Designing a nanobody against a SnoaL-like protein

The target was a SnoaL-like domain-containing protein from Actinomycetes, and the sequence used may represent a single domain of it. The binding site combined aromatic and aliphatic side chains from helices and strands with loops bearing several acidic residues.

Target sequence: MTTSAPRERPIPDRVDRHAALFNTCQRSGRWDDFVATFAEDAEMRFVGVPAGPFHGREAIREAYLAQPPDDTMTIDSVTTDGATDRVRFRWDEGGAGTMTVTWRGDLVAVLEVAFD

Starting nanobody: EVQLQASGGGFVQPGGSLRLSCAASGYTSRNYAIGWFRQAPGKEREFVSAILNYGYVFTYYADSVKGRFTISRDNSKNTVYLQMNSLRAEDTATYYCAPIPINFPPSSGIESLYWGQGTQVTVSS

Every structure and outcome described here was computed, with no experimental measurement behind it. Residues are numbered sequentially along each chain, without an antibody numbering scheme.

The starting binder made most of its contacts through CDR2, its second antigen-binding loop. This loop met hydrophobic target residues, including Phe46, Tyr64, Trp91 and Phe115, as well as polar Gln67 and Asp70. A script chose the mutations and applied them each time to the running best.

1. Binder phenylalanine 58, in CDR2, was mutated to aspartate. Its ring had rested against target Phe46 and Ala51. Predicted affinity fell sharply, and the binder could not be placed with confidence. A charged carboxylate was probably a poor substitute for a ring on this nonpolar surface.

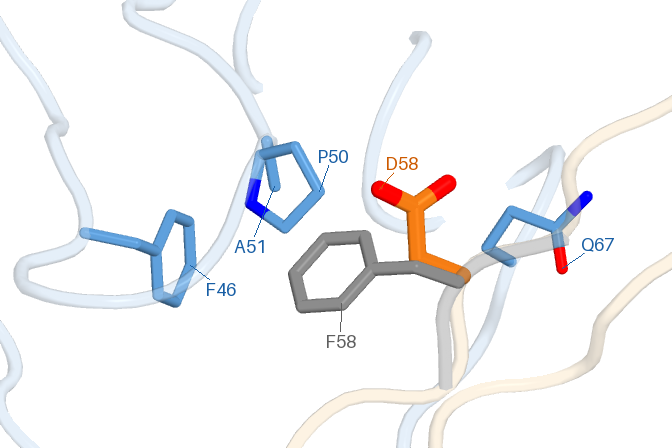
Phenylalanine 58 to aspartate, overlaid on the earlier pose near target Phe46 and Ala51, with the old side chain gray, the new one orange and target residues blue. Dashes in these pictures mark polar contacts in a single prediction; the text goes by what most predictions agree on, which may be fewer bonds.

2. This design paired leucine 52 to aspartate with glycine 55 to arginine, both in CDR2. The leucine had touched target Val49, while the glycine had formed a backbone-to-backbone hydrogen bond with target Asp70. The pair was predicted to diminish binding greatly. No reliable pose emerged, and either lost hydrophobic contact or crowding at position 55 could have been responsible.

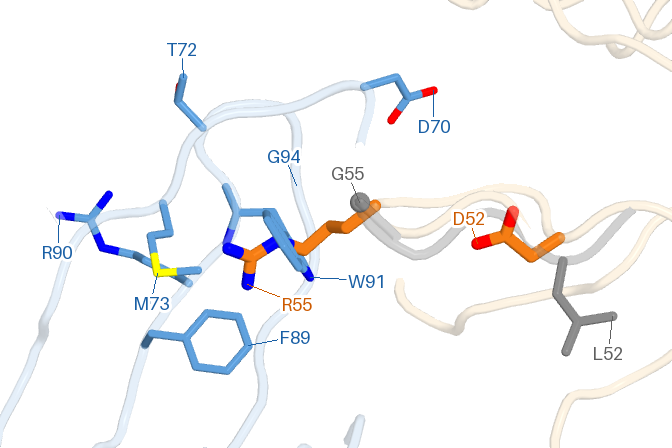
Leucine 52 to aspartate and glycine 55 to arginine, overlaid on the earlier pose near target Asp70, Met73 and Trp91.

3. Tyrosine 32 to phenylalanine in CDR1 came with isoleucine 102 to lysine in CDR3. The tyrosine had no lasting target contact, and the isoleucine had leaned on target Val49. The modelled interface improved, making this the running best. Lys102 still touched Val49 and also hydrogen-bonded to the backbone of target Phe115 and Asp116, while Phe32 found no steady partner. Lysine's hydrocarbon stem and polar tip plausibly suited both jobs, although this design did not separate the mutations.

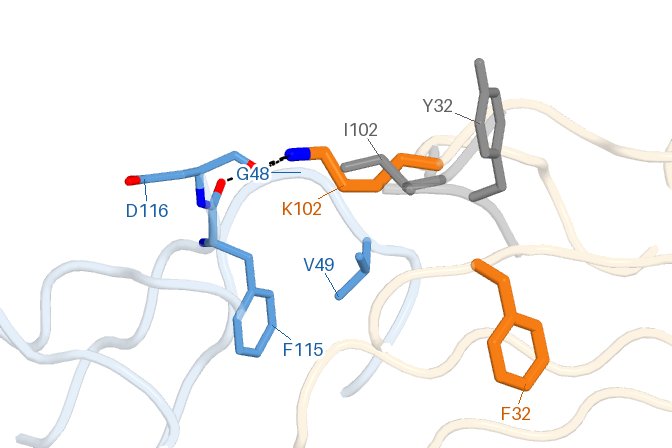
Isoleucine 102 to lysine and tyrosine 32 to phenylalanine, with target Val49, Phe115 and Asp116.

4. Threonine 59, a CDR2 residue hydrogen-bonded to target Gln67, became alanine. Predicted affinity fell. Ala59 touched Gln67 without bonding to it, suggesting that the hydroxyl had mattered. Elsewhere, binder Lys102 lost its bond to target Asp116, and binder Arg73 gained a salt bridge to target Asp70.

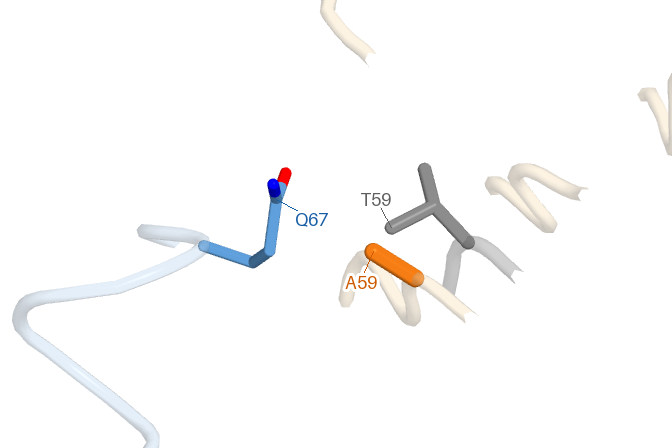
Threonine 59 to alanine beside target Gln67.

5. The mutation here was phenylalanine 58 to glycine. In the running best, this ring lay against target Phe46, Val49, Ala51 and Phe115. The modelled interface deteriorated severely, leaving no trustworthy pose. Glycine has no side chain to cover that patch and may also have loosened the loop.

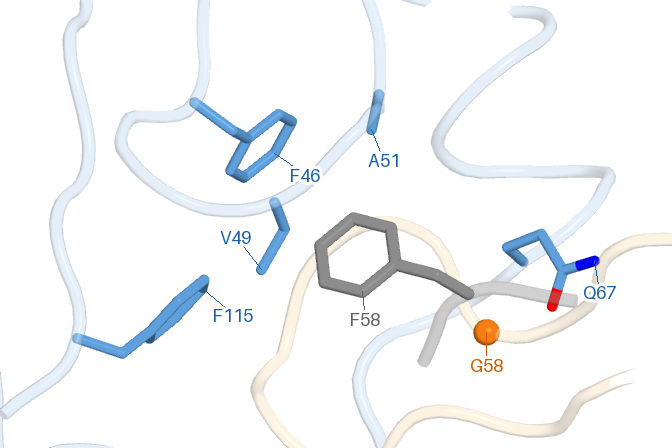
Phenylalanine 58 to glycine, overlaid on the earlier pose near target Phe46, Val49, Ala51 and Phe115.

6. Asparagine 53 to glycine in CDR2 was combined with lysine 102 to leucine. The asparagine had hydrogen-bonded to target Asp70, and the lysine had contacted target Val49 and the backbone of Phe115 and Asp116. Predicted affinity was essentially unchanged, so the running best stayed. Gly53 had no stable contact, and Leu102 only grazed target Gly48, Val49 and Pro50. Binder Phe32 settled against target Val49 and Phe115, binder Tyr54 shifted its packing from Phe115 to Trp91, and binder Arg30 lost its salt bridge to Asp70. Gains and losses may have cancelled.

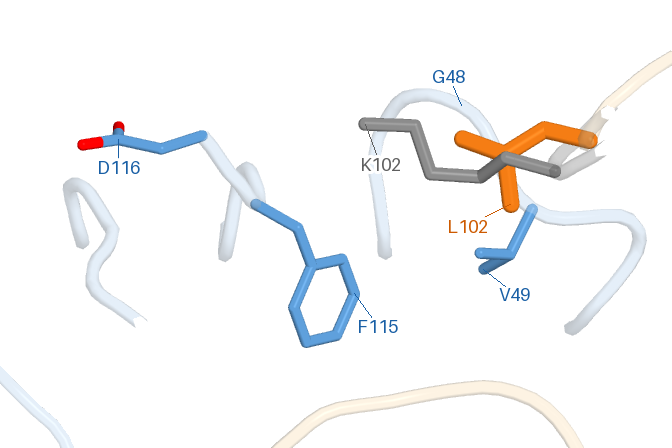
Lysine 102 to leucine, with target Gly48, Val49, Phe115 and Asp116.

7. Neighbouring CDR2 residues changed together: glycine 55 to tryptophan and tyrosine 56 to isoleucine. The glycine had bonded to the backbone of target Asp70. The tyrosine had nestled among target Phe46, Tyr64, Pro69, Trp91, Val113 and Phe115, hydrogen-bonding to Tyr64. Predicted affinity fell steeply. Trp55 took over much of the tyrosine's pocket and reached target Met73, Phe89 and Met99, while Ile56 sat toward target Phe54 and Ala63. Binder Leu52, Phe58 and Tyr60 each lost some packing, so filling the pocket this way probably displaced the loop.

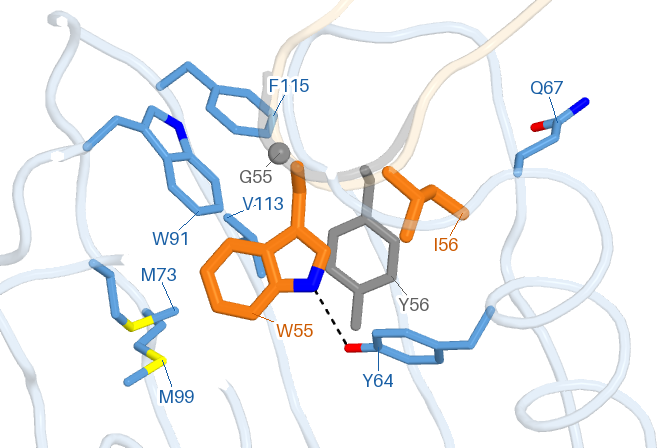
Glycine 55 to tryptophan and tyrosine 56 to isoleucine, with the old binder overlaid on the new pose near target Tyr64, Met73 and Trp91.

8. Binder phenylalanine 58 was mutated to leucine, replacing the ring that met target Phe46, Val49, Ala51 and Phe115. The change was predicted to diminish binding substantially. Leu58 retained only Phe46 and Ala51, though binder Arg73 gained a salt bridge to target Asp70. Hydrophobicity alone seemed insufficient without the ring's reach and flat face.

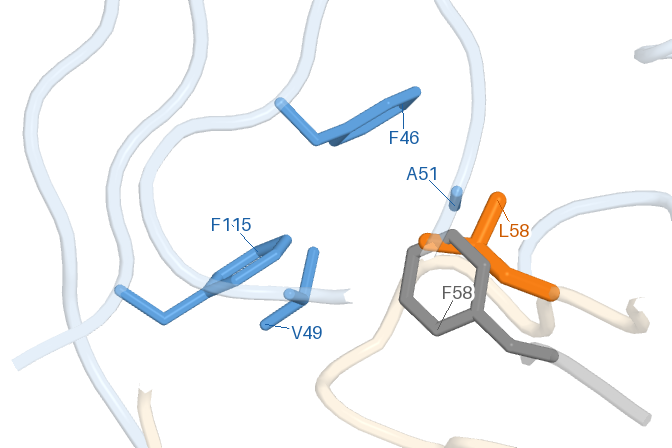
Phenylalanine 58 to leucine, with target Phe46, Val49, Ala51 and Phe115.

9. Glycine 55 to leucine was tried alongside proline 106 to phenylalanine. The glycine had its backbone bond to target Asp70, whereas the CDR3 proline had no regular partner. The modelled interface deteriorated badly, and the binder's position became uncertain. A side chain at 55 may have disturbed the loop's fit, but replacing the proline could also have contributed.

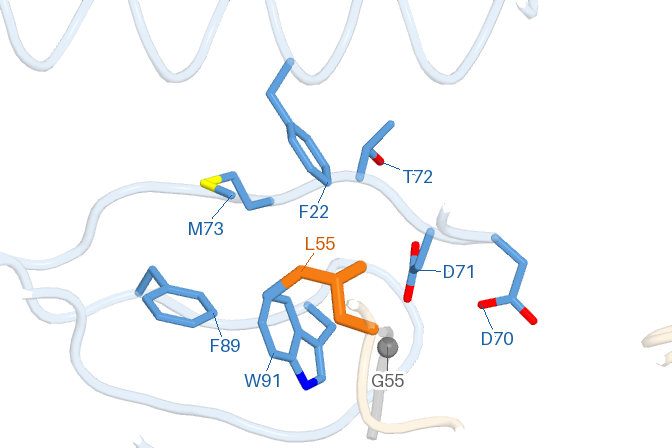
Glycine 55 to leucine, with target Phe22, Asp70, Met73 and Trp91.

10. This design carried tyrosine 54 to leucine and phenylalanine 58 to threonine. The tyrosine had touched target Phe115 and bonded through its backbone to target Trp91, while the phenylalanine had covered the patch around target Phe46. A large fall in predicted affinity followed, with no dependable pose. Losing both rings probably removed too much packing surface.

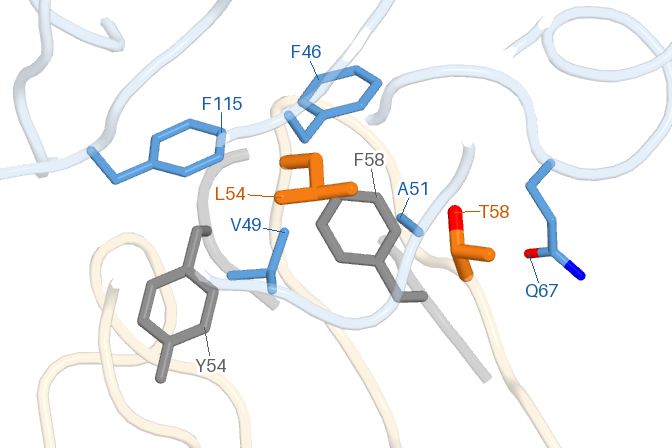
Tyrosine 54 to leucine and phenylalanine 58 to threonine, with target Phe46, Val49 and Phe115.

11. Tyrosine 56 to glycine accompanied proline 106 to alanine. The tyrosine had occupied the pocket by target Tyr64 and Trp91, and the proline had made no sustained contact. Together they were predicted to diminish binding severely, and no convincing arrangement was found. An emptied pocket was the likelier cause, though neither mutation was tested alone.

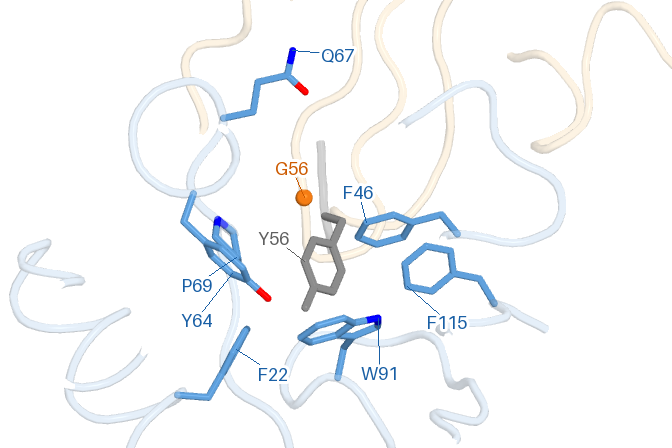
Tyrosine 56 to glycine, with target Phe46, Tyr64, Pro69 and Trp91.

12. Tyrosine 56 to methionine and phenylalanine 58 to tryptophan altered the binder residues in the pocket and on the adjoining patch. The modelled interface deteriorated markedly. Trp58 kept the phenylalanine's partners, and Met56 kept much of the pocket but lacked the contact with target Val113 and the hydrogen bond to Tyr64. Binder Val57 lost its packing on target Asp70 and binder Thr59 its bond to Gln67, while binder Asn103 gained a backbone bond to target Gly48. Exact shape and polar bonds apparently mattered beyond touching similar residues.

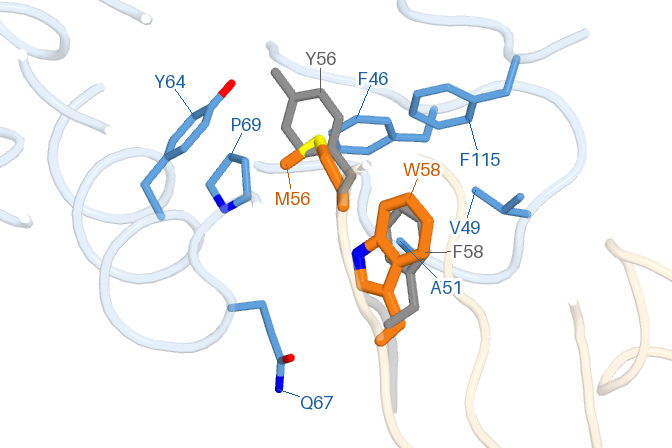
Tyrosine 56 to methionine and phenylalanine 58 to tryptophan, with target Phe46, Tyr64, Gln67 and Phe115.

13. Binder asparagine 53, which had hydrogen-bonded to target Asp70, was mutated to glycine on its own. Predicted affinity rose, and this design became the running best. Gly53 made no steady contact, but binder Phe32 now lay against target Val49 and Phe115, and binder Tyr54 against target Trp91. Binder Arg30 lost its salt bridges to target Asp70 and Asp71, and binder Leu52 left Val49. Glycine's small size and backbone freedom probably let the nearby rings seat better. Design 6 differed only in having leucine at 102, which suggested that lysine was preferable there.

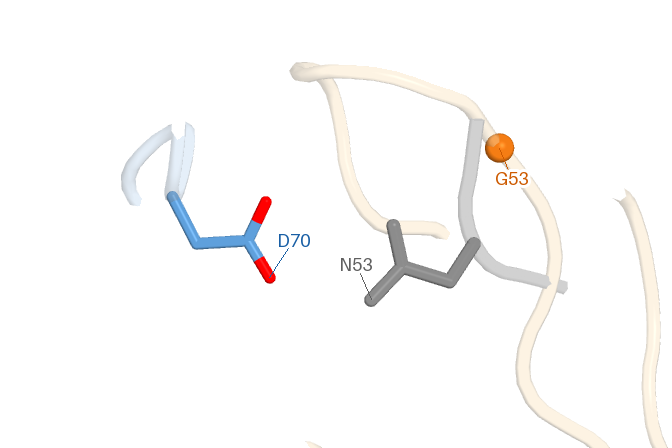
Asparagine 53 to glycine beside target Asp70.

14. Tyrosine 56 to alanine was paired with phenylalanine 58 to methionine. The tyrosine's pocket contacts now included target Phe22, and the phenylalanine still covered target Phe46, Val49, Ala51 and Phe115. Predicted affinity fell far below that of the running best. The pose was unresolved, plausibly because a methyl group and a flexible chain could not stand in for rigid rings.

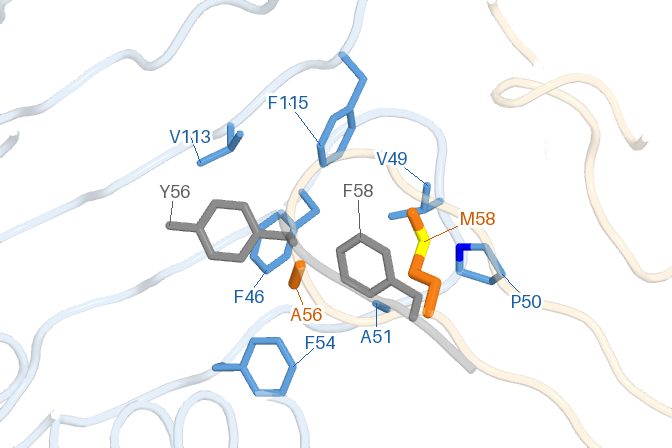
Tyrosine 56 to alanine and phenylalanine 58 to methionine, overlaid on the earlier pose near target Phe46, Val113 and Phe115.

15. Phenylalanine 58 to histidine came with phenylalanine 104 to alanine in CDR3. The former had covered the same hydrophobic patch, while the latter had only brushed target Pro50. The modelled interface deteriorated greatly, with no secure placement of the binder. Histidine's smaller, polar ring may have suited the patch poorly, although an effect from position 104 could not be excluded.

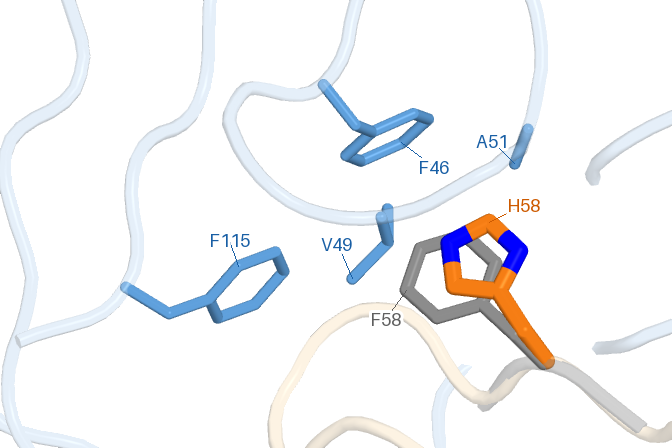
Phenylalanine 58 to histidine, overlaid on the earlier pose near target Phe46, Val49, Ala51 and Phe115.

16. Isoleucine 34 to valine in CDR1 was combined with isoleucine 110 to phenylalanine in CDR3. Neither isoleucine had consistently touched the target. Predicted affinity held about level, and the mutations were not kept. Their replacements also lacked steady contacts, which probably explained the indifference.

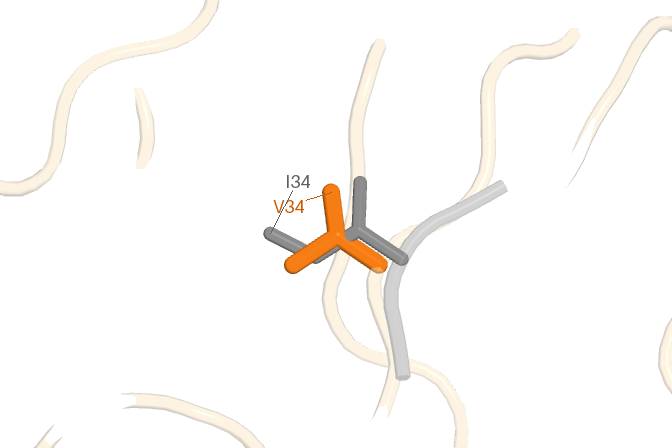
Isoleucine 34 to valine, with no target residue near enough to be shown.

The overall best was design 13, carrying tyrosine 32 to phenylalanine, asparagine 53 to glycine and isoleucine 102 to lysine. Its predicted binding was far better than that of the starting nanobody, and its interface was modelled with confidence.

Final nanobody: EVQLQASGGGFVQPGGSLRLSCAASGYTSRNFAIGWFRQAPGKEREFVSAILGYGYVFTYYADSVKGRFTISRDNSKNTVYLQMNSLRAEDTATYYCAPIPKNFPPSSGIESLYWGQGTQVTVSS

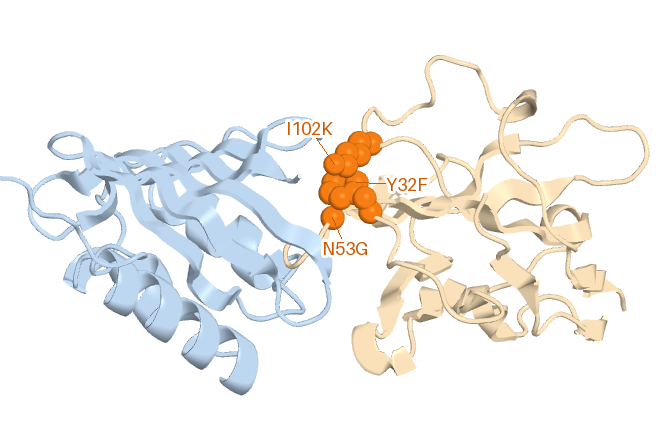
The final complex, with the target pale blue, the binder pale orange and side chains that differ from the start as orange spheres.

Against this target, the predictions favored an interface built around binder Tyr56 and Phe58. Tyrosine filled the aromatic pocket and hydrogen-bonded to target Tyr64, while phenylalanine covered target Phe46, Val49, Ala51 and Phe115. Glycines at binder positions 53 and 55 appeared to help the loop fit, with the rings of Phe32 and Tyr54 extending the packing.

Around that core, the predictions favored polar partners: binder Thr59 for target Gln67, and binder Lys102 for the backbone of target Asp116. In the final model, binder Arg30 also paired with target Glu93, framework Arg73 and Asn75 held target Asp70, and framework Tyr60 bonded to the backbone of target Pro50, though these positions were never varied. The predictions argued against smaller or charged residues at 58 and against removing the hydroxyl at 59. They also disfavored adding bulk at 55 or replacing Tyr56, although that evidence came only from paired mutations.